# Mutating a nanobody against an Asp23/Gls24 family protein

The target is an Asp23/Gls24 family envelope stress response protein from Pseudonocardia, possibly just one domain of it.

Target sequence: MTEVRYHVGERLLARLAARHARQVPGVAGLHPAGATARVEGGSAEVALAIVTRLGYNCRDVAVAVQRAVGGALTRYTGLDVRVRVTITDVLLD

Starting nanobody (VHH, 114 residues): DVQLQESGGGLVQAGGSLRLSCAASGSTSSIILRGWWRQAPGKEREFVARITSSGDIGLADSVKGRFTISIDSAENTLALQMNRLKPEDTAVYYCFALSSSMYWGQGTQVTVSS

Backbone model:
Amino acid sequence: MTEVRYHVGERLLARLAARHARQVPGVAGLHPAGATARVEGGSAEVALAIVTRLGYNCRDVAVAVQRAVGGALTRYTGLDVRVRVTITDVLLD
Amino acid sequence: DVQLQESGGGLVQAGGSLRLSCAASGSTSSIILRGWWRQAPGKEREFVARITSSGDIGLADSVKGRFTISIDSAENTLALQMNRLKPEDTAVYYCFALSSSMYWGQGTQVTVSS
Repeated sequence: MTEVRYHVGERLLARLAARHARQVPGVAGLHPAGATARVEGGSAEVALAIVTRLGYNCRDVAVAVQRAVGGALTRYTGLDVRVRVTITDVLLD
Repeated sequence: DVQLQESGGGLVQAGGSLRLSCAASGSTSSIILRGWWRQAPGKEREFVARITSSGDIGLADSVKGRFTISIDSAENTLALQMNRLKPEDTAVYYCFALSSSMYWGQGTQVTVSS
């Protein structure tokens, strides 16, 4: 196995995760390079760094992102998906 | 690119067994996960089983204890052994591979009569 080949599949998962995260109400966007994924064994570790919109509870947005992304990627892959969400900024306006 | 071809579907009575095969060709060394999904008439496509490049196996709850997934690396062939089949297992079964994209086979029909 080569590390390069695994990076390609992990980038696909990260892009799918970012797409689903952006669809959650209260997410204004992602930090640049703010979506990563790593597959090891039967698990996928997904990290998302998001920017939230003013007027939303940040914790509620983070939980919603975890649920939406985790659910979608589990359905696509059958892996045990763990999602970590970090809020890096709040978009004012 | 990855090409996937399923075989082994058919008609079987409840309680019977079938073995599905999926031959993979193309850039197969980059595949990090392979598996089987199924779609029954009028339903969404659902996960059945997968095996990772490290050999870790996952199965949907509805098939645990009845289905076994394996890979023959010498022939680059993914297999699904389906035992104790039930009418609710009736579906089109799709081979799936995760690599640079999500690759799908054309599907093979499995019909389980009561």

The site on the target comprises a helical stretch from Arg5 to Leu16, the end of another helix at Arg75 to Thr77, the loop at Gly78 and Leu79, and a strand running from Val39 into a loop at Gly41 and Gly42. Numbering is sequential along each chain, without an antibody scheme.

At the outset, the nanobody's CDR1 places Ile32 on target Tyr6, Gly9 and Val39, and Leu33 on target Thr77 and Leu79. In CDR2, Arg50 hydrogen bonds to the backbone of target Gly42 and Gly78, while Leu98 of CDR3 rests on target Leu12 and Leu13.

All structures and changes in binding here are predictions, not measurements. Every mutation is in the nanobody, and each mutant is compared with the parent sequence, the best design up to that point.

## Ser29Arg + Leu98Glu + Ser99Lys

This mutant underperforms the starting sequence in silico and is dropped. No reliable complex emerges. Ser29 in CDR1 and Ser99 in CDR3 only graze the target, whereas Leu98 lies against target Leu12 and Leu13. A carboxylate beside those leucines is a plausible liability, although the other new charges could also contribute.

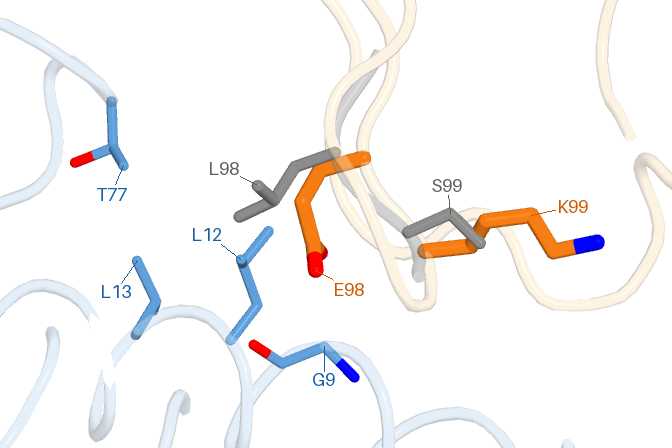
Leu98Glu and Ser99Lys, overlaid on the parent pose near target Gly9, Leu12 and Leu13, with old side chains gray, new ones orange and target residues blue. Only one of the repeated predictions is pictured each time, with dashes for its possible hydrogen bonds; the description keeps to bonds found in a majority of the models.

## Thr52Met

Thr52Met underperforms in silico, so threonine stays. In the parent, this CDR2 residue sits at the edge of contact with target Gly41, Gly42 and Leu79. The mutant has no dependable pose, perhaps because a long side chain fits poorly so close to the loop backbone.

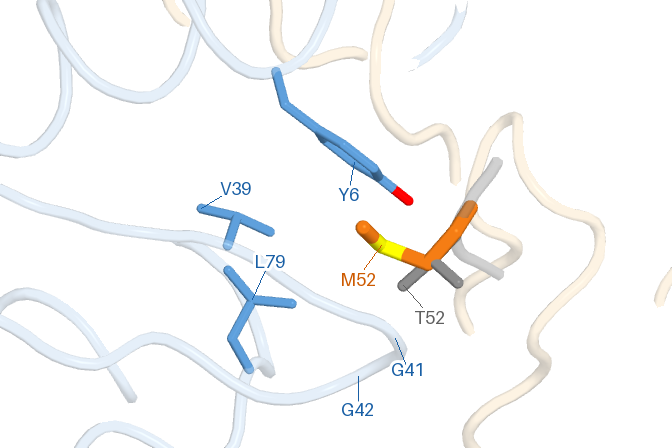
Thr52Met beside target Gly41, Gly42 and Leu79.

## Ile32Leu + Asp56Ser + Ser100Asp

Together these outperform the parent by a wide margin in silico, and all are carried forward. Leu32 keeps isoleucine's packing on target Gly9 and Val39, though not Tyr6. In CDR2, Ser56 stays against target Gly41 and adds a hydrogen bond to the Gly42 backbone. In CDR3, Asp100 turns a glancing approach into packing on target Val8 and a hydrogen bond from its own backbone to Arg15.

Nanobody Leu98 also reaches target Gly9, while framework Trp37 leaves target Arg75. The new hydrogen bonds may help, but no mutation can be credited individually.

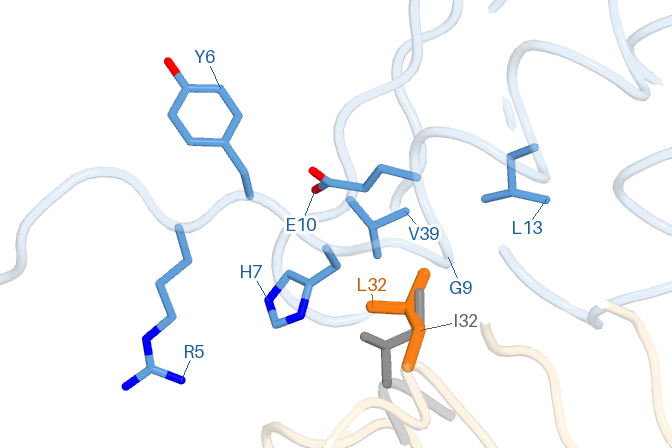
Ile32Leu among target Tyr6, Gly9, Leu13 and Val39.

## Arg50Ser

In silico, Arg50Ser underperforms severely and is discarded. The parent's arginine lies against target Gly78 and hydrogen bonds to its backbone; with serine, the complex cannot be placed with confidence. Glycine leaves its backbone accessible to a long hydrogen-bond donor, and serine probably cannot span the distance.

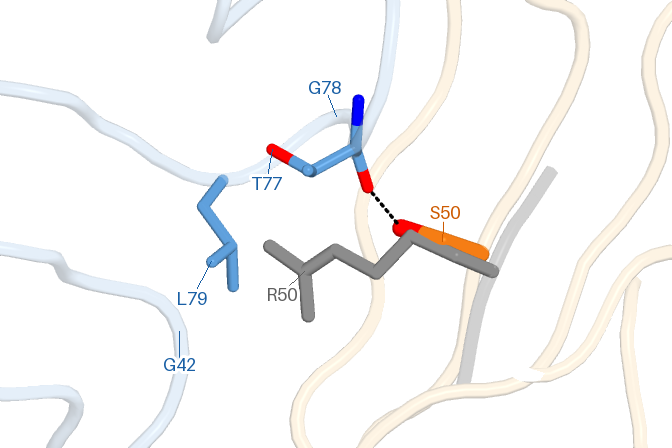
Arg50Ser near target Gly42, Gly78 and Leu79.

## Met102Phe

The Met102Phe mutant underperforms in silico, leaving the parent sequence unchanged. Locally it looks attractive: the CDR3 methionine only brushes target Leu12 and Tyr76, whereas the ring packs against both and Leu16. However, nanobody Trp37 loses a hydrogen bond to the target Tyr76 backbone, Leu98 leaves target Leu13, and Asp100 loses its bond to target Arg15. In this background, accommodating the ring may cost more than it returns.

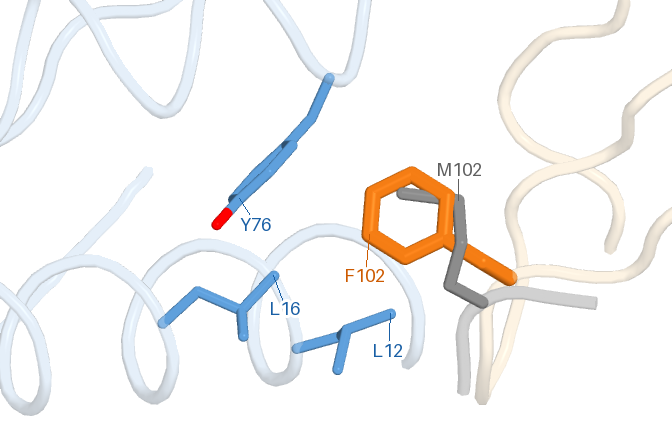
Met102Phe facing target Leu12, Leu16 and Tyr76.

## Phe96Leu

Phe96Leu outperforms the parent in silico and is adopted. Either residue at this CDR3 position makes only marginal contact with target Tyr76, so the effect is probably indirect. Nanobody Trp37 shifts its hydrogen bond from the backbone of target Tyr76 to that of Arg75 and settles on Thr77. Meanwhile, framework Phe47 leaves target Thr77 and Leu98 leaves target Leu13. The smaller side chain may let the framework seat more comfortably.

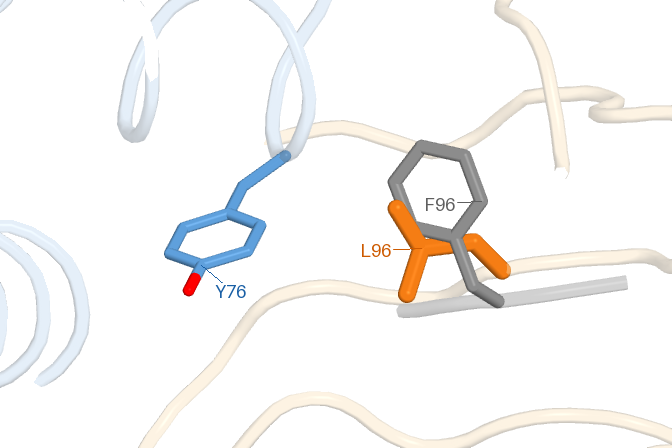
Phe96Leu next to target Tyr76.

## Leu32Val

With Leu32Val, the nanobody underperforms heavily in silico, and leucine is retained. Leu32 covers target Gly9 and Val39, but the mutant yields no convincing pose. A glycine leaves a hollow on a helix surface, and valine, though also hydrophobic, may be too short to fill it.

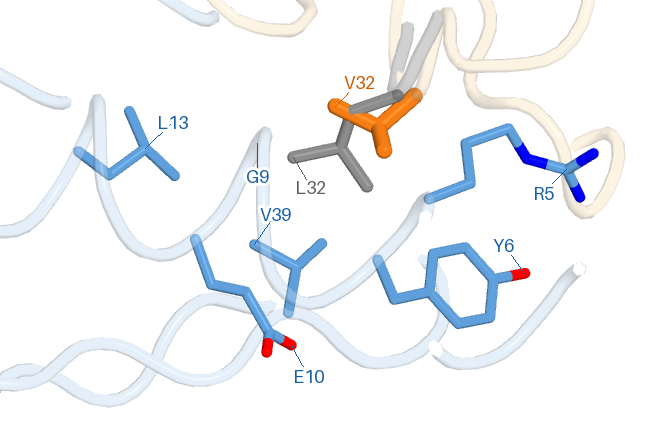
Leu32Val near target Tyr6, Gly9 and Val39.

## Leu96Phe + Ser99Tyr + Asp100Asn

This CDR3 mutant greatly underperforms in silico and is set aside. Tyr99 gains packing on target Val8, but Asn100 loses aspartate's contact with that valine and the bond to target Arg15. Phe96 remains peripheral, while nanobody Trp37 leaves target Thr77 and returns its hydrogen bond to the Tyr76 backbone. Undoing Phe96Leu likely explains part of the decline.

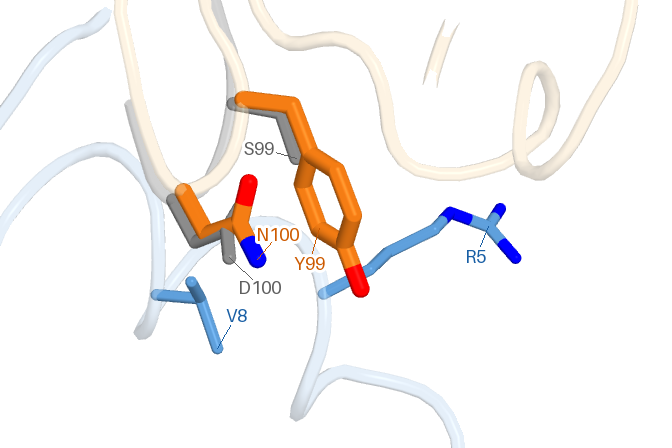
Ser99Tyr and Asp100Asn near target Arg5 and Val8.

## Ser29Asp + Ser56Gly + Met102Phe

The combination outperforms the parent in silico and becomes the new parent sequence. Asp29, like the serine before it, only skirts target Arg5 and Tyr6. Gly56 gives up serine's packing on target Gly41 and its bond to Gly42, but nanobody Arg50 and Thr52 now hydrogen bond to the backbones of target Gly42 and Gly41, respectively. Removing the side chain may let CDR2 draw closer.

Phe102 extends methionine's contact with target Tyr76 to Leu12 and Leu16, while Leu98 loses target Leu12 and Asp100 loses its bond to target Arg15. Since Met102Phe alone underperforms in the earlier background, it either depends on context or is carried by its companions.

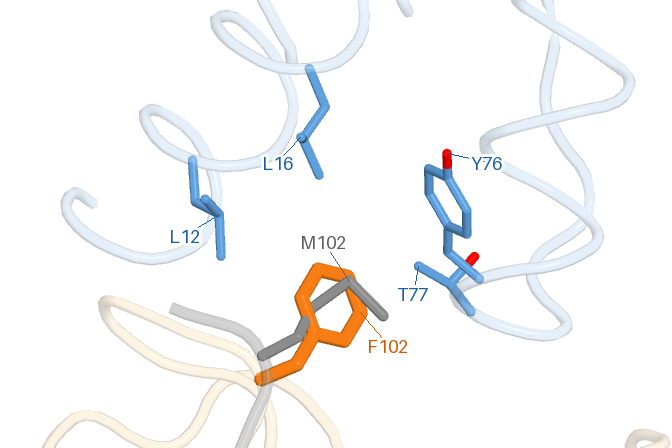
Met102Phe against target Leu12, Leu16 and Tyr76.

## Asp29Ser + Leu98Ile + Asp100Ser

This mutant is about level with the parent in silico, and is not taken forward. Ser29 has no persistent target contact, Ile98 rests on target Thr77 where leucine meets Gly9, and position 100 stays on the fringe of target Val8, Leu12 and Arg15. Neither aspartate appears essential here, despite the nearby target arginines.

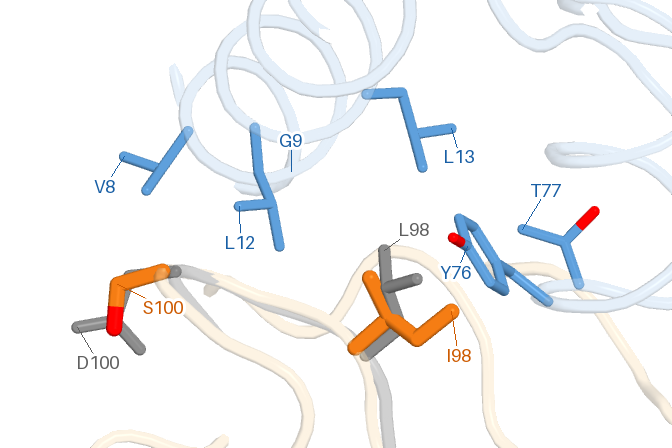
Leu98Ile and Asp100Ser near target Val8, Gly9, Leu12 and Thr77.

## Ser30Tyr

Ser30Tyr makes no clear difference in silico, so the parent stands. The CDR1 serine hardly reaches target Arg5 and Val8, whereas tyrosine packs against Arg5. Aromatic rings often pair well with arginine, but this extra contact brings no evident predicted benefit.

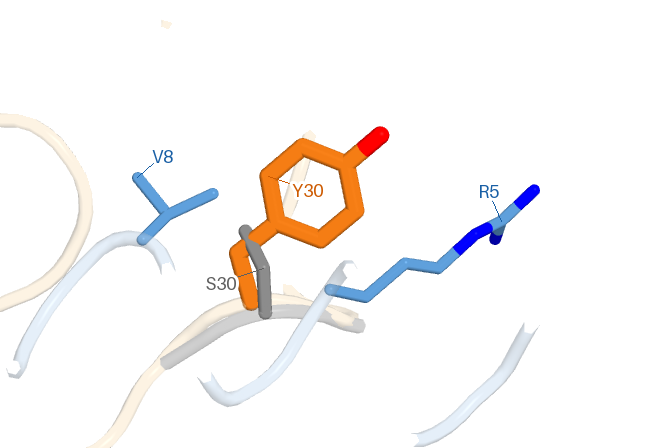
Ser30Tyr beside target Arg5 and Val8.

## Thr52Gly + Ser99Asp + Phe102Tyr

These mutations underperform by a large margin in silico, and none is kept. The complex is no longer well defined. Gly52 removes the side chain lying on target Gly41, Asp99 brings charge near target Val8, Gly9 and Leu12, and Tyr102 adds a hydroxyl to the ring that meets target Leu12, Leu16 and Tyr76. Any of these could be responsible.

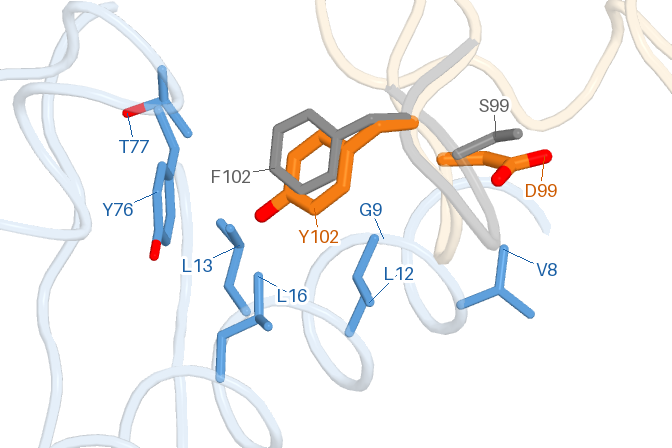
Phe102Tyr and Ser99Asp, overlaid on the parent pose near target Gly9, Leu12, Leu16 and Tyr76.

## Leu32Met + Leu33Asp + Ser99Ala

The mutant falls far behind, underperforming in silico, and is rejected. It has no trustworthy pose. In the parent, Leu32 lies on target Tyr6, Gly9 and Val39, and Leu33 on target Thr77 and Leu79, while Ser99 contributes little contact. Burying aspartate against Leu79 seems the likeliest problem, though the flexible Met32 may also fit less well.

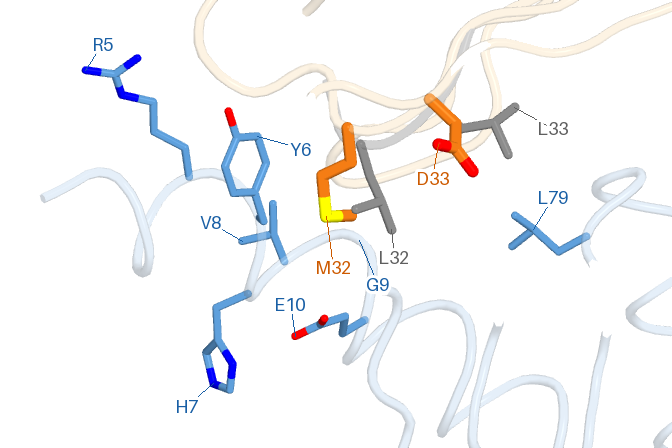
Leu32Met and Leu33Asp, overlaid on the parent pose near target Tyr6, Gly9 and Leu79.

## Leu33Gln + Leu96Ile + Ser101Gly

In silico this set underperforms sharply, and the parent remains. The binding mode is again uncertain. Leu96 and Ser101 in CDR3 only skim target Tyr76 and Leu12, respectively, so suspicion falls on the polar amide replacing Leu33 against target Thr77 and Leu79. An indirect effect from CDR3 remains possible.

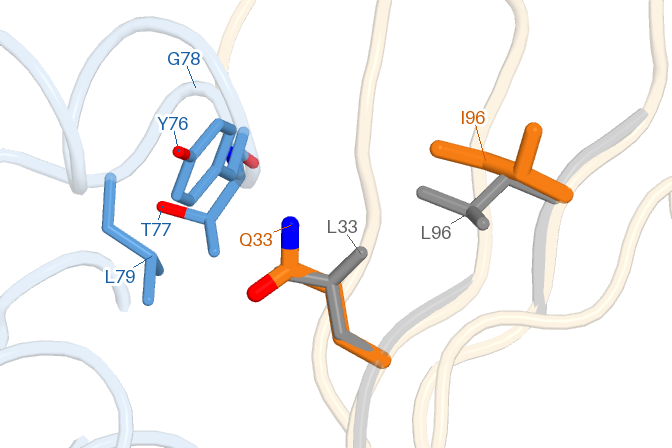
Leu33Gln and Leu96Ile, overlaid on the parent pose near target Tyr76, Thr77 and Leu79.

## Asp29Gln + Leu33Ser + Phe102Met

This mutant also underperforms drastically in silico and goes no further. No credible complex forms. Position 29 is peripheral, but Ser33 removes nonpolar bulk from target Thr77 and Leu79, and Met102 removes the ring from target Leu12, Leu16 and Tyr76. Every polar replacement of Leu33 coincides with a lost pose, although none is tested alone.

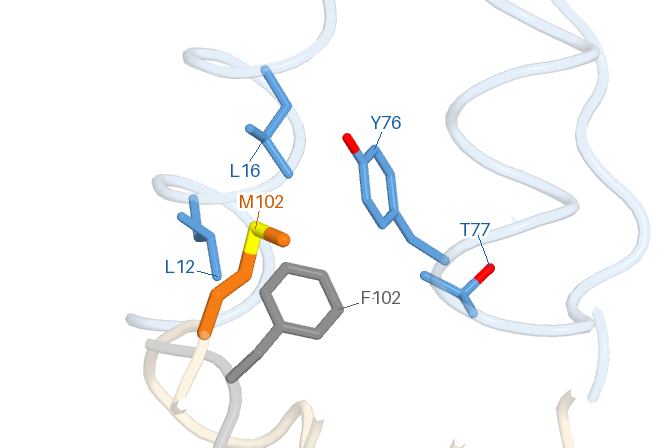
Phe102Met near target Leu12, Leu16 and Tyr76.

## Leu32Ile + Asp100Ser + Phe102Met

Restoring these starting residues gives a mutant that underperforms in silico, so it is not kept. Ile32 holds target Gly9 and Val39 but exchanges Tyr6 for Glu10, and position 100 remains marginal. Met102 retains only target Tyr76, although nanobody Leu98 regains target Leu12. As Ser100 appears in an earlier neutral mutant, the cost more likely lies at 32, 102 or both.

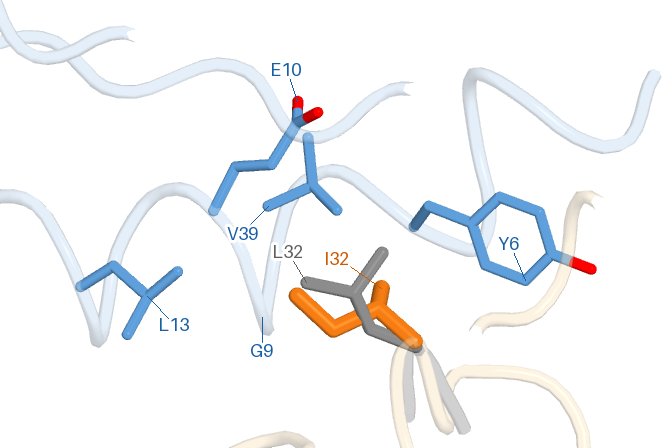
Leu32Ile among target Tyr6, Gly9, Glu10 and Val39.

## Ser30Asn + Ser99Thr + Asp100Leu

The parent is retained, as this mutant underperforms in silico. Asn30 and Thr99 stay at the margin of the target helix, much like the serines they replace, while Leu100 gains packing on target Val8. The contacts do not explain the decline.

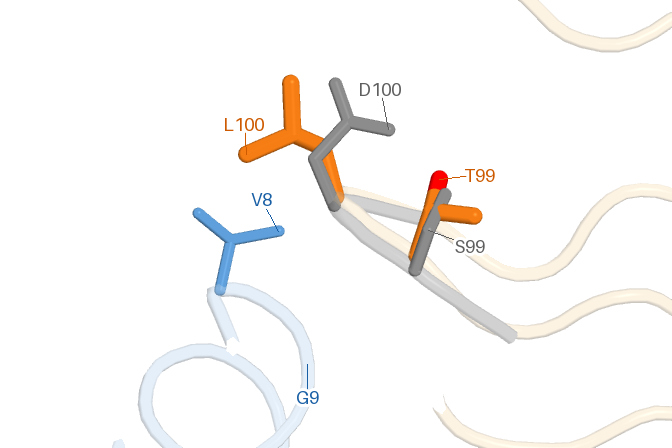
Ser99Thr and Asp100Leu near target Val8 and Gly9.

## Ser30Arg + Ile31Trp + Ser99Asp

This mutant underperforms substantially in silico and is dropped. All the original residues touch the target only lightly. Arg30 now packs on target Tyr6, Trp31 in CDR1 merely grazes target His7, and Asp99 forms a backbone-to-backbone hydrogen bond with target Gly9. These gains may be outweighed by placing arginine near target Arg5, or charge beside a nonpolar helix face.

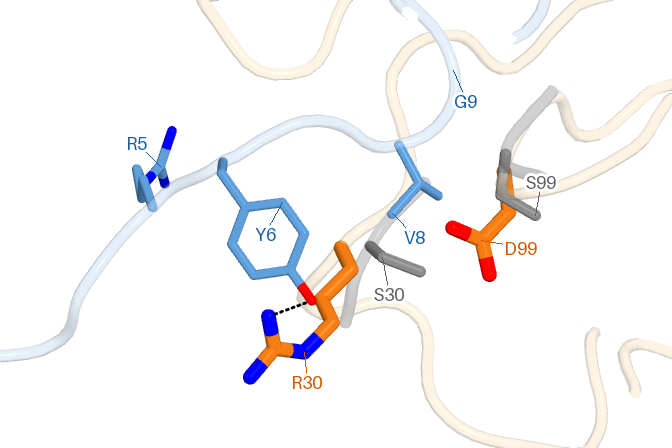
Ser99Asp and Ser30Arg near target Arg5, Tyr6, Val8 and Gly9.

## What this target wants from a binder

The best design carries Ser29Asp + Ile32Leu + Asp56Gly + Phe96Leu + Ser100Asp + Met102Phe. It far outperforms the starting nanobody in silico, with a confidently predicted interface.

Final sequence: DVQLQESGGGLVQAGGSLRLSCAASGSTDSILLRGWWRQAPGKEREFVARITSSGGIGLADSVKGRFTISIDSAENTLALQMNRLKPEDTAVYYCLALSDSFYWGQGTQVTVSS

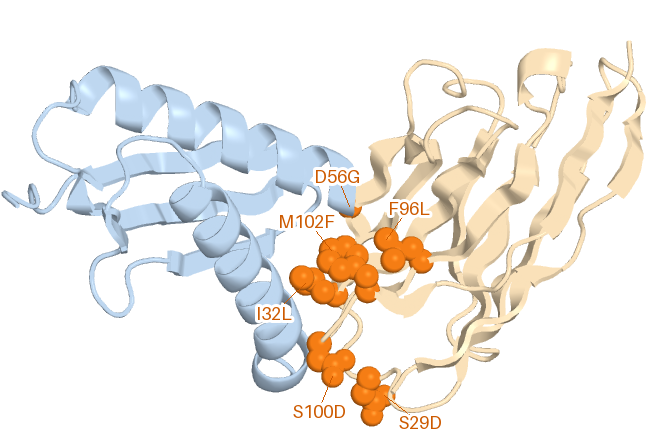
The final complex, with the target pale blue, the nanobody pale orange and side chains that differ from the start as orange spheres.

The predictions favor nonpolar side chains over the target's helices and adjoining surface. Nanobody Leu32 covers target Tyr6, Gly9 and Val39, Leu33 covers Thr77 and Leu79, and Leu98 meets Gly9. Phe102 fits against target Leu12, Leu16 and Tyr76, though it appears useful only in a suitable background. Framework Trp37 and Phe47 rest on target Thr77 and Gly78, and nanobody position 96 does better with leucine than phenylalanine.

At the target's glycine loops, the predictions favor hydrogen bonds to backbone. The long Arg50 of the nanobody bridges target Gly42 and Gly78, while the compact Thr52 and Ser54 bond to target Gly41, with a small residue nearby at 56.

The clearest things to avoid in the nanobody are valine at 32, serine at 50 and methionine at 52. Combined mutants also argue, less directly, against polar residues at 33, charge at 98 and replacing Ser99. Extra contact at the rim, as at nanobody positions 30 and 100, does not by itself promise better predicted binding.